The binder covered a largely helical surface of bacterial endonuclease III, a DNA repair enzyme. Aromatic and aliphatic side chains made up much of this surface, alongside a cysteine-containing loop and several acidic residues.

Target sequence: MSLGWPTIAVDTHIYRVSNRTKFAMGKTVEKVEEKLLKVVPKEFKVDVHHWLILHGRYTCIARKPRCGSCIIEDLCEFKDKTEY

Starting minibinder, 93 residues: QLSPAEMDEYLIGLLIIAAMLLPKRFARKNPGDPPDPETRAALRRIKYGEIAELIKEAERRGPPKDEAEFDERQRELKRTVRKPVRAFRAAAQ

The two are predicted to dock like this:
């Protein structure tokens, strides 16, 4: 457990969501993590990991993302949005 | 299946992410320069007024009871976030 240094572990859900929304763009998980650490306030660095995973798992899924129910859709710059 | 606690965490978390996304969507003129006063006022109103009130209301309401309520709250929050964002974006065009 790494409580001393803030990190935001980037899996495939976080990678996809971060790039689609342009929240933190990068061609590698390491680049996305680097950008996330810059944009996410210290107080949310641990929690944002789970929020992005939940979003990628249940709303912003890899095939046919559910943009119709996406809370942040109007802030999202993804070009292939759906009406689901 | 998401638990009620996870549903609650997701709704509030996505509103916080929305607040984090606002600077990236509206601070576009020059790197390092602050937005003009009108843009700053609009961003402040959305972030500290509308989104902050949504977070407070979500905290007051507590977790959704079931998946049907969760889905409806997502659509409700989407509509509420969409309105000020679209109005601001249209004015900036």
């Amino acid at each position: 457990m790494s409580l001393g240094w803030p990190t935001i572990a980037v899996d495939t859900h976080i990678y996809r969501v971060s790039n689609r929304t342009k929240f933190a763009m990068g061609k590698t998980v390491e680049k996305v993590e680097e950008k996330l650490l810059k944009v996410v306030p210290k107080e949310f660095k641990v929690d944002v990991h789970h929020w992005l995973i939940l979003h990628g798992r249940y709303t912003c899924i890899a095939r046919k993302p559910r943009c119709g129910s996406c809370i942040i859709e109007d802030l999202c710059e993804f070009k292939d949005k759906t009406e689901y | 299946q998401l638990s009620p606690a996870e549903m609650d965490e997701y709704l509030i978390g996505l509103l916080i992410i929305a607040a984090m996304l606002l600077p990236k969507r509206f601070a576009r003129k020059n790197p390092g320069d602050p937005p003009d006063p009108e843009t700053r006022a609009a961003l402040r109103r959305i972030k500290y007024g509308e989104i902050a009130e949504l977070i407070k209301e979500a905290e007051r309401r507590g977790p959704p009871k079931d998946e049907a309520e969760f889905d409806e709250r997502q659509r409700e929050l989407k509509r509420t976030v969409r309105k000020p964002v679209r109005a601001f974006r249209a004015a900036a065009q």

The binder's first helix lay across target Phe23, Phe44, Trp51 and His55, while its third helix met the target from Cys67 to Leu75. All structures and binding outcomes were predictions drawn from modelled interfaces, not measurements. Each design introduced substitutions into the parent, the best binder at that point, and these were kept only if it ranked higher.

## Design 1

Leu21Val shortened a side chain touching target Phe23, Ile72 and Leu75, and Arg28His replaced a salt-bridge partner of target Glu77. The design ranked far lower than the parent. Val21 touched target Phe23 and Val39, and His28 made no lasting contact. Reduced hydrophobic reach and the lost charge pair may both have contributed.

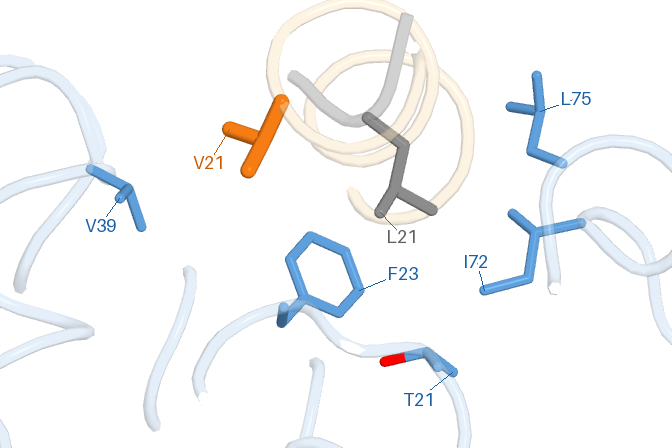
Leu21Val is shown near target Phe23, Val39, Ile72 and Leu75, with the old side chain gray, the new one orange and target residues blue. Throughout, dashed lines are the polar contacts of just the one model drawn; the text goes by what most predictions agree on, which may be fewer bonds.

## Design 2

Tyr10Gly removed a side chain that lay against target Leu54 and His55 and hydrogen-bonded to His55 and Thr59. Lys24Ile altered a contact with target Phe23, and Arg86Ile a salt bridge to target Asp74. The combination was predicted to be neutral and was not kept. Gly10 only grazed the target and Ile86 lost contact, but Ile24 met target Phe23 and Val39, while binder Arg25 and Arg28 gained hydrogen bonds to the target backbone. These gains may have offset the losses.

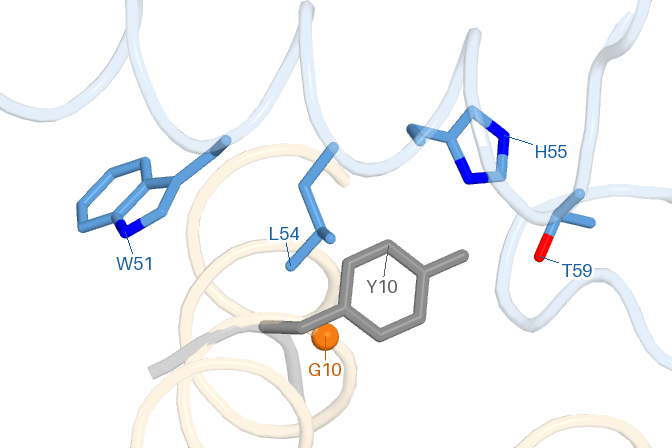
Tyr10Gly is shown with target Trp51, Leu54, His55 and Thr59.

## Design 3

Leu2Tyr, Tyr10Trp and Arg89Lys changed residues that contacted, respectively, target Tyr58, the patch around His55 and the Asp74 backbone. The modelled interaction became much weaker. No binding position could be assigned reliably, leaving the cause unclear, although tryptophan is bulkier than tyrosine and lacks its hydroxyl.

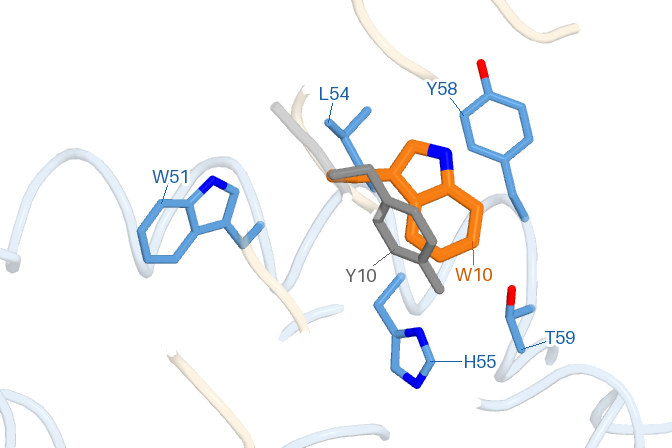
Tyr10Trp is shown near target Leu54, His55, Tyr58 and Thr59.

## Design 4

Tyr10Asp replaced the ring beside target His55. Lys78Glu reversed a charge that paired with target Glu73, on a side chain hydrogen-bonded to the target backbone at Cys67 and Gly68. Together they were predicted to diminish binding sharply, and the binder's placement became uncertain. Glutamate cannot donate lysine's hydrogen bonds and might have been repelled by target Glu73.

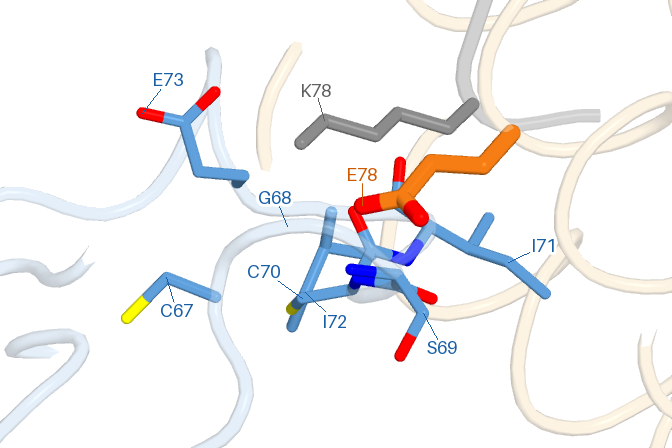
Lys78Glu is superposed on the parent's pose beside target Cys67 through Glu73.

## Design 5

Met20Ile altered a residue nestled among target Phe23, Val40, Pro41 and Phe44, while Tyr10Gln and Lys78Leu replaced hydrogen-bond partners of target His55 and the Cys67 loop. This design came out far behind in the prediction. The binder shifted, with Ile20 retaining only target Phe23, Gln10 only target Leu54, and Leu78 no stable partner. Shorter, branched isoleucine probably lacked methionine's reach, and leucine's side chain offered no hydrogen bonds.

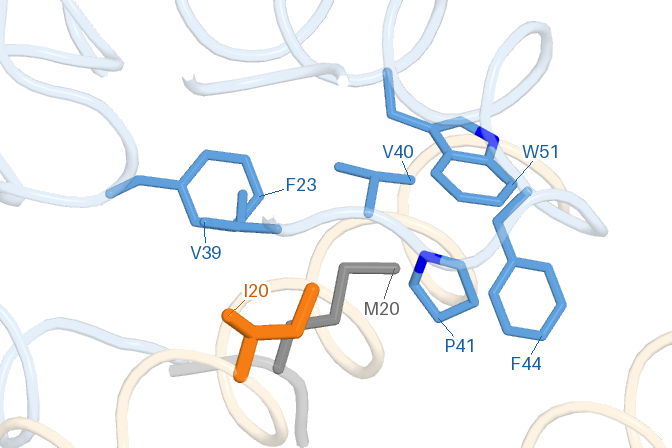
Met20Ile is shown among target Phe23, Val40, Pro41 and Phe44.

## Design 6

Tyr10Glu and Met20Phe changed the residues facing the target's His55 and Phe44 patches. Arg25Ser shortened a side chain that touched target Leu75 and formed a salt bridge with Glu77. The set was predicted to be strongly deleterious and yielded no dependable complex. A rigid ring may have fitted less well than flexible methionine, and serine could not supply the charge pair.

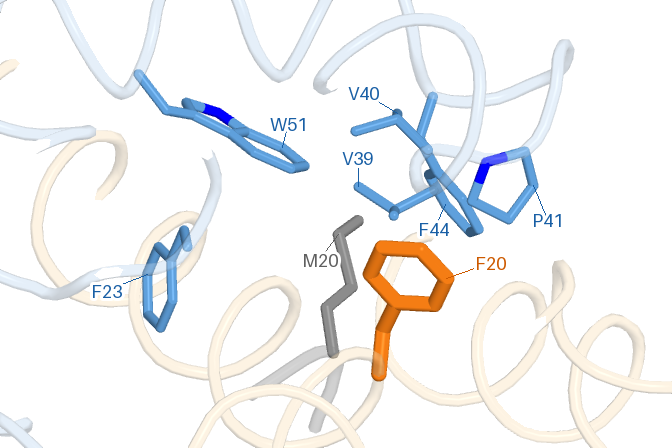
Met20Phe is shown with target Phe23, Val40, Pro41 and Phe44.

## Design 7

Leu15Ile changed a residue that only brushed target Ile71, and Leu21Val one that contacted target Phe23, Ile72 and Leu75. The design ranked much lower. Val21 lost target Ile72, the binder moved, and hydrogen bonds to target His50 and Thr59 disappeared. Valine's short reach was again a plausible cause, although both new residues were beta-branched and thus less suited to a helix than leucine.

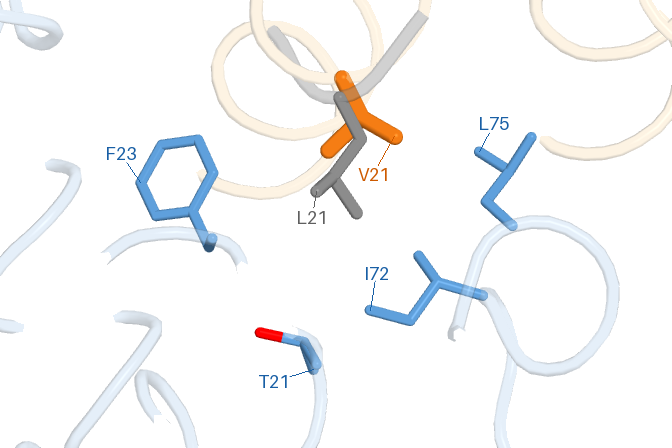
Leu21Val is shown beside target Thr21, Phe23, Ile72 and Leu75.

## Design 8

Tyr10Val replaced the partner of target His55 and Thr59, while Leu11Tyr and Val81Ile enlarged residues in marginal contact with target Ile71. Predicted binding diminished greatly. The model did not settle on an arrangement, so crowding near target Ile71 remained only a possible explanation.

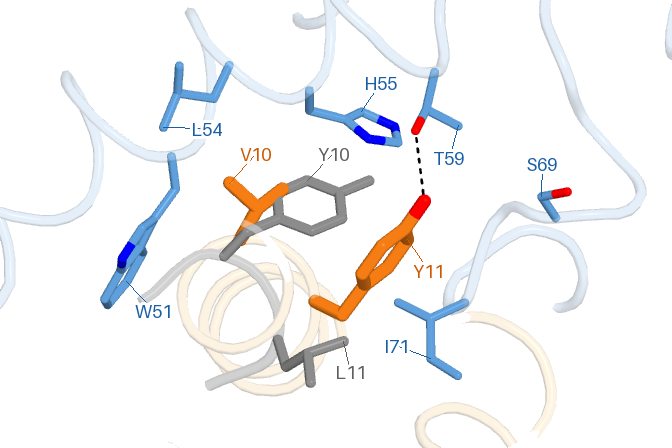
Tyr10Val and Leu11Tyr are shown near target His55, Thr59, Ser69 and Ile71.

## Design 9

Leu11Asp changed a residue at the edge of target Ile71, Leu21Phe one against target Phe23, Ile72 and Leu75, and Lys78Met one bonded to the target's Cys67 loop. The modelled interaction weakened markedly, with no trustworthy docking geometry. Possible reasons included charge beside a nonpolar residue, excess bulk at binder position 21 and loss of the lysine amine.

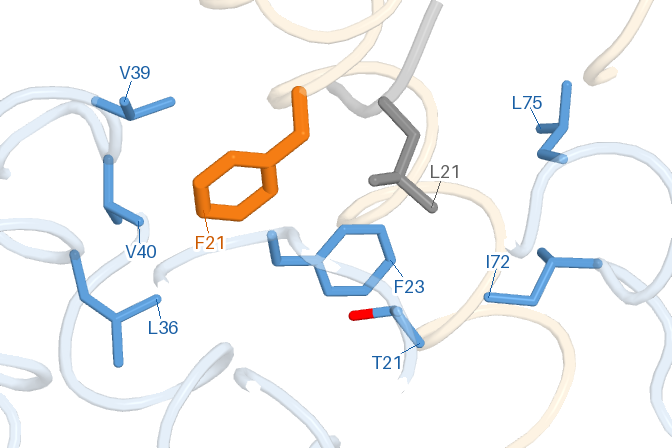
Leu21Phe is shown among target Phe23, Val39, Ile72 and Leu75.

## Design 10

Glu9Asp shortened a residue touching target His50 and Trp51. Leu14Ile reshaped a contact with target His55, Ile71 and Ile72, and Ile16Leu one with target Phe44 and Trp51. The design came out behind in the prediction. Ile14 and Leu16 kept those partners, and Asp9 still hydrogen-bonded to target His50 but lost Trp51. Binder Ile17, Met20 and Leu21 also lost packing, suggesting that small shape changes propagated along the helix.

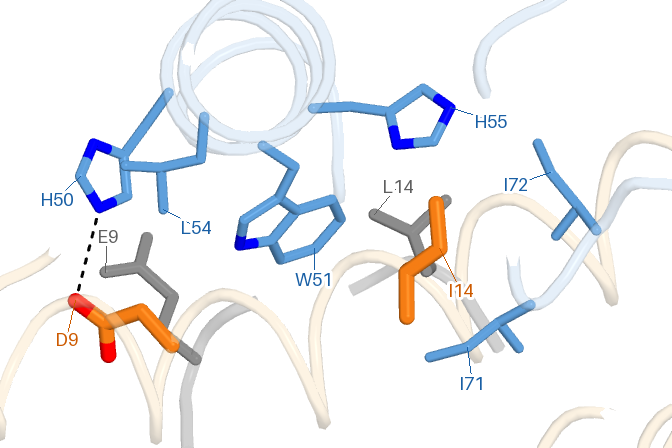
Leu14Ile and Glu9Asp are shown with target His50, Trp51, His55, Ile71 and Ile72.

## Design 11

Gln74Val replaced a residue that skimmed target Thr59, Ser69 and Ile71, and Leu77Ser one that rested on Ile71. The pair ranked far below the parent, and the binder could not be placed with confidence. Small, polar serine may have left target Ile71 poorly covered, while valine may have destabilized the third helix.

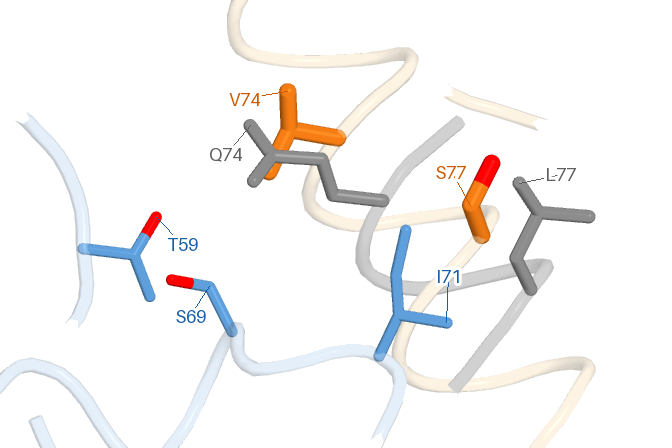
Gln74Val and Leu77Ser are superposed on the parent's pose near target Thr59, Ser69 and Ile71.

## Design 12

Tyr10Thr altered the contact with target His55, Ile16Trp that with target Phe44 and Trp51, and Ile17Trp that with target Val48, Trp51 and Leu52. These substitutions were predicted to be highly deleterious. No convincing binding mode emerged, perhaps because adjacent tryptophans were too large to let the helix seat.

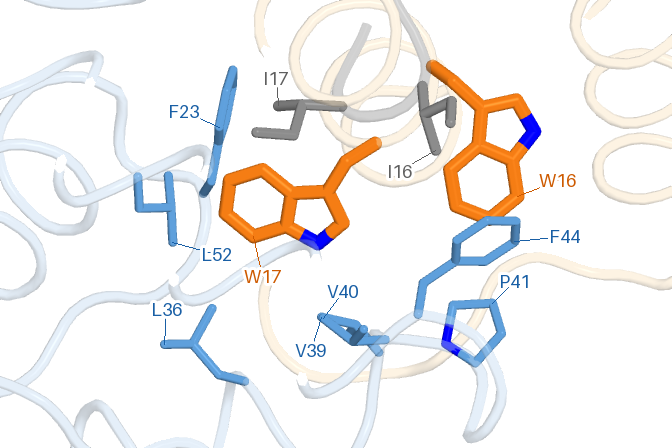
Ile17Trp and Ile16Trp are shown near target Phe23, Val40, Phe44 and Leu52.

## Design 13

Glu53Lys, in the second helix, and Phe88Tyr, in the third, changed residues without persistent target contacts. The design ranked higher and became the parent. Neither new residue engaged the target. Elsewhere, binder Phe26, Gln74 and Arg75 gained contacts with target Leu75, Thr59 and Ser69, respectively, while binder Arg28 and Val85 lost target Glu77 and Asp74. The contacts did not reveal how the substitutions acted.

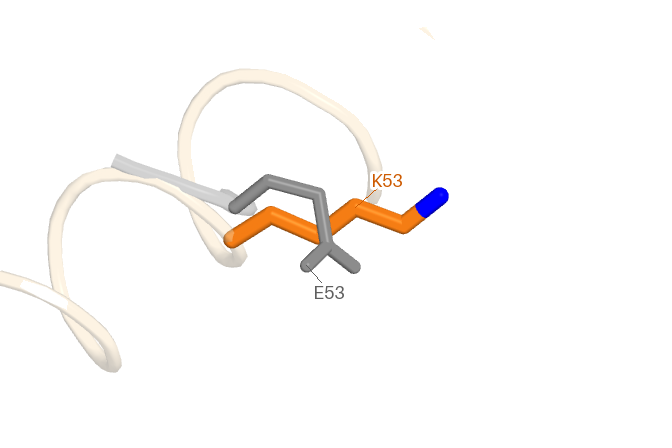
Glu53Lys is shown with no target residue near enough to draw.

## Design 14

Leu21Val and Arg25Lys changed neighbours of target Leu75 that also touched Ile72 and Glu77, respectively. Lys78Val replaced the hydrogen-bond donor to target Cys67 and Gly68. The modelled interaction was far weaker than in the new parent. In a displaced binder, Val21 met target Phe23 and Val39, Lys25 disengaged, and Val78 touched only target Ile71. Losing these attachments probably loosened the hold on this side of the site.

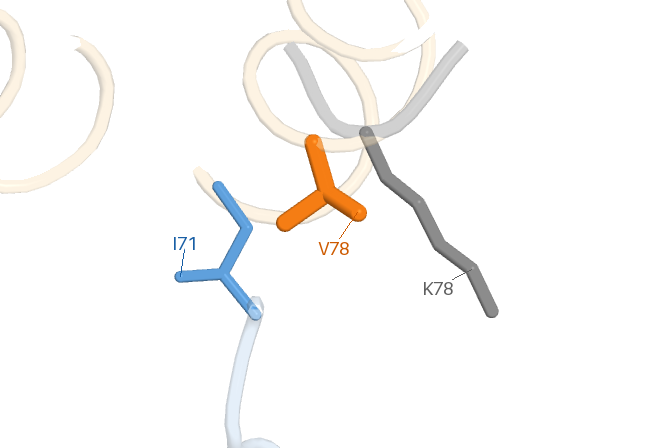
Lys78Val is shown beside target Ile71, with the parent superposed on the new pose.

## Design 15

Glu9Arg and Gln74Met replaced hydrogen-bond partners of target His50 and Thr59, and Leu14Gly removed a side chain touching target His55, Ile71 and Ile72. The design fell far behind in the prediction. Arg9 formed a salt bridge with target Asp47 and Met74 met target Ile71, but Gly14 scarcely reached the surface. A packing gap and a more flexible helix may have outweighed the new contacts.

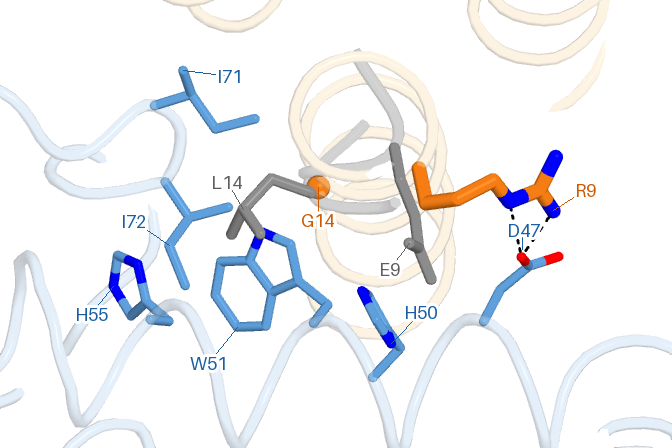
Leu14Gly and Glu9Arg are shown with target Asp47, His50, His55, Ile71 and Ile72.

## Design 16

Glu9Asn changed a residue that hydrogen-bonded to target His50 and lay against Trp51, while Gly49Arg and Thr80Arg altered positions without regular target contact. The combination was predicted to boost binding, and this design became the parent. Asn9 hydrogen-bonded to target Trp51, target Val48 switched from binder Ile17 to Met20, and neither arginine engaged the target. The new bond or the more positive charge may have helped, but their effects were not separated.

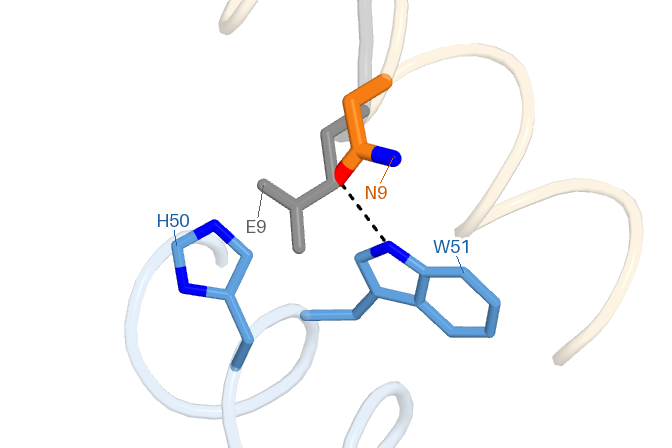
Glu9Asn is shown beside target His50 and Trp51.

## Design 17

Ile16Val trimmed a residue against target Phe44 and Trp51, while Phe26Leu and Gln74Val changed those touching target Leu75 and Ser69. The design ranked much lower than its parent. Val16 kept its partners and Val74 added target Ile71, but Leu26 and binder Arg75 lost their contacts. Thinner packing over target Leu75, or valine's low helix propensity, might have been responsible.

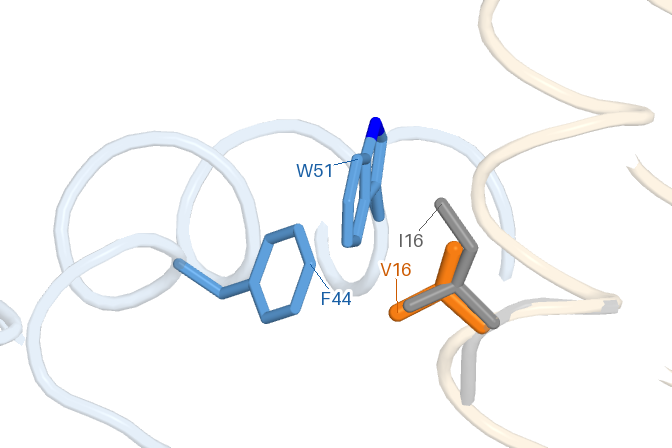
Ile16Val is shown against target Phe44 and Trp51.

## Final design and target preferences

Design 16 ranked highest overall, carrying Glu9Asn, Gly49Arg, Glu53Lys, Thr80Arg and Phe88Tyr, and its interface was modelled with confidence.

Final sequence: QLSPAEMDNYLIGLLIIAAMLLPKRFARKNPGDPPDPETRAALRRIKYREIAKLIKEAERRGPPKDEAEFDERQRELKRRVRKPVRAYRAAAQ

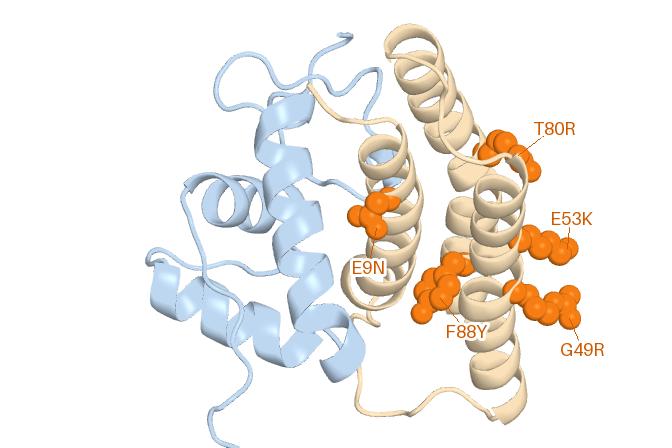
The final complex is shown with the target pale blue, the binder pale orange and side chains differing from the start as orange spheres.

Because substitutions always came in groups, preferences at individual positions remained inferences. The predictions favored a first helix presenting medium-sized hydrophobic side chains: Leu14 against target His55, Ile71 and Ile72, Ile16 and Ile17 around target Trp51, flexible Met20 between target Phe23 and Phe44, and Leu21 spanning target Phe23, Ile72 and Leu75. Binder Phe26 and Leu77 further covered target Leu75 and Ile71.

Around this core, the favored design had Lys78 donating hydrogen bonds to the target's Cys67 loop, Gln74 beside target Ser69, Arg25 and Arg82 paired with target Glu77 and Asp74, and Asn9 bonded to target Trp51. Binder Tyr10 engaged target His55 and Thr59, although glycine was tolerated there in one combination. Both improvements made the binder more positive, mostly away from the contact surface.

The predictions disfavored designs that shrank, enlarged or rebranched the hydrophobic core, replaced binder Lys78 with an acidic or nonpolar residue, or made binder Gln74 nonpolar.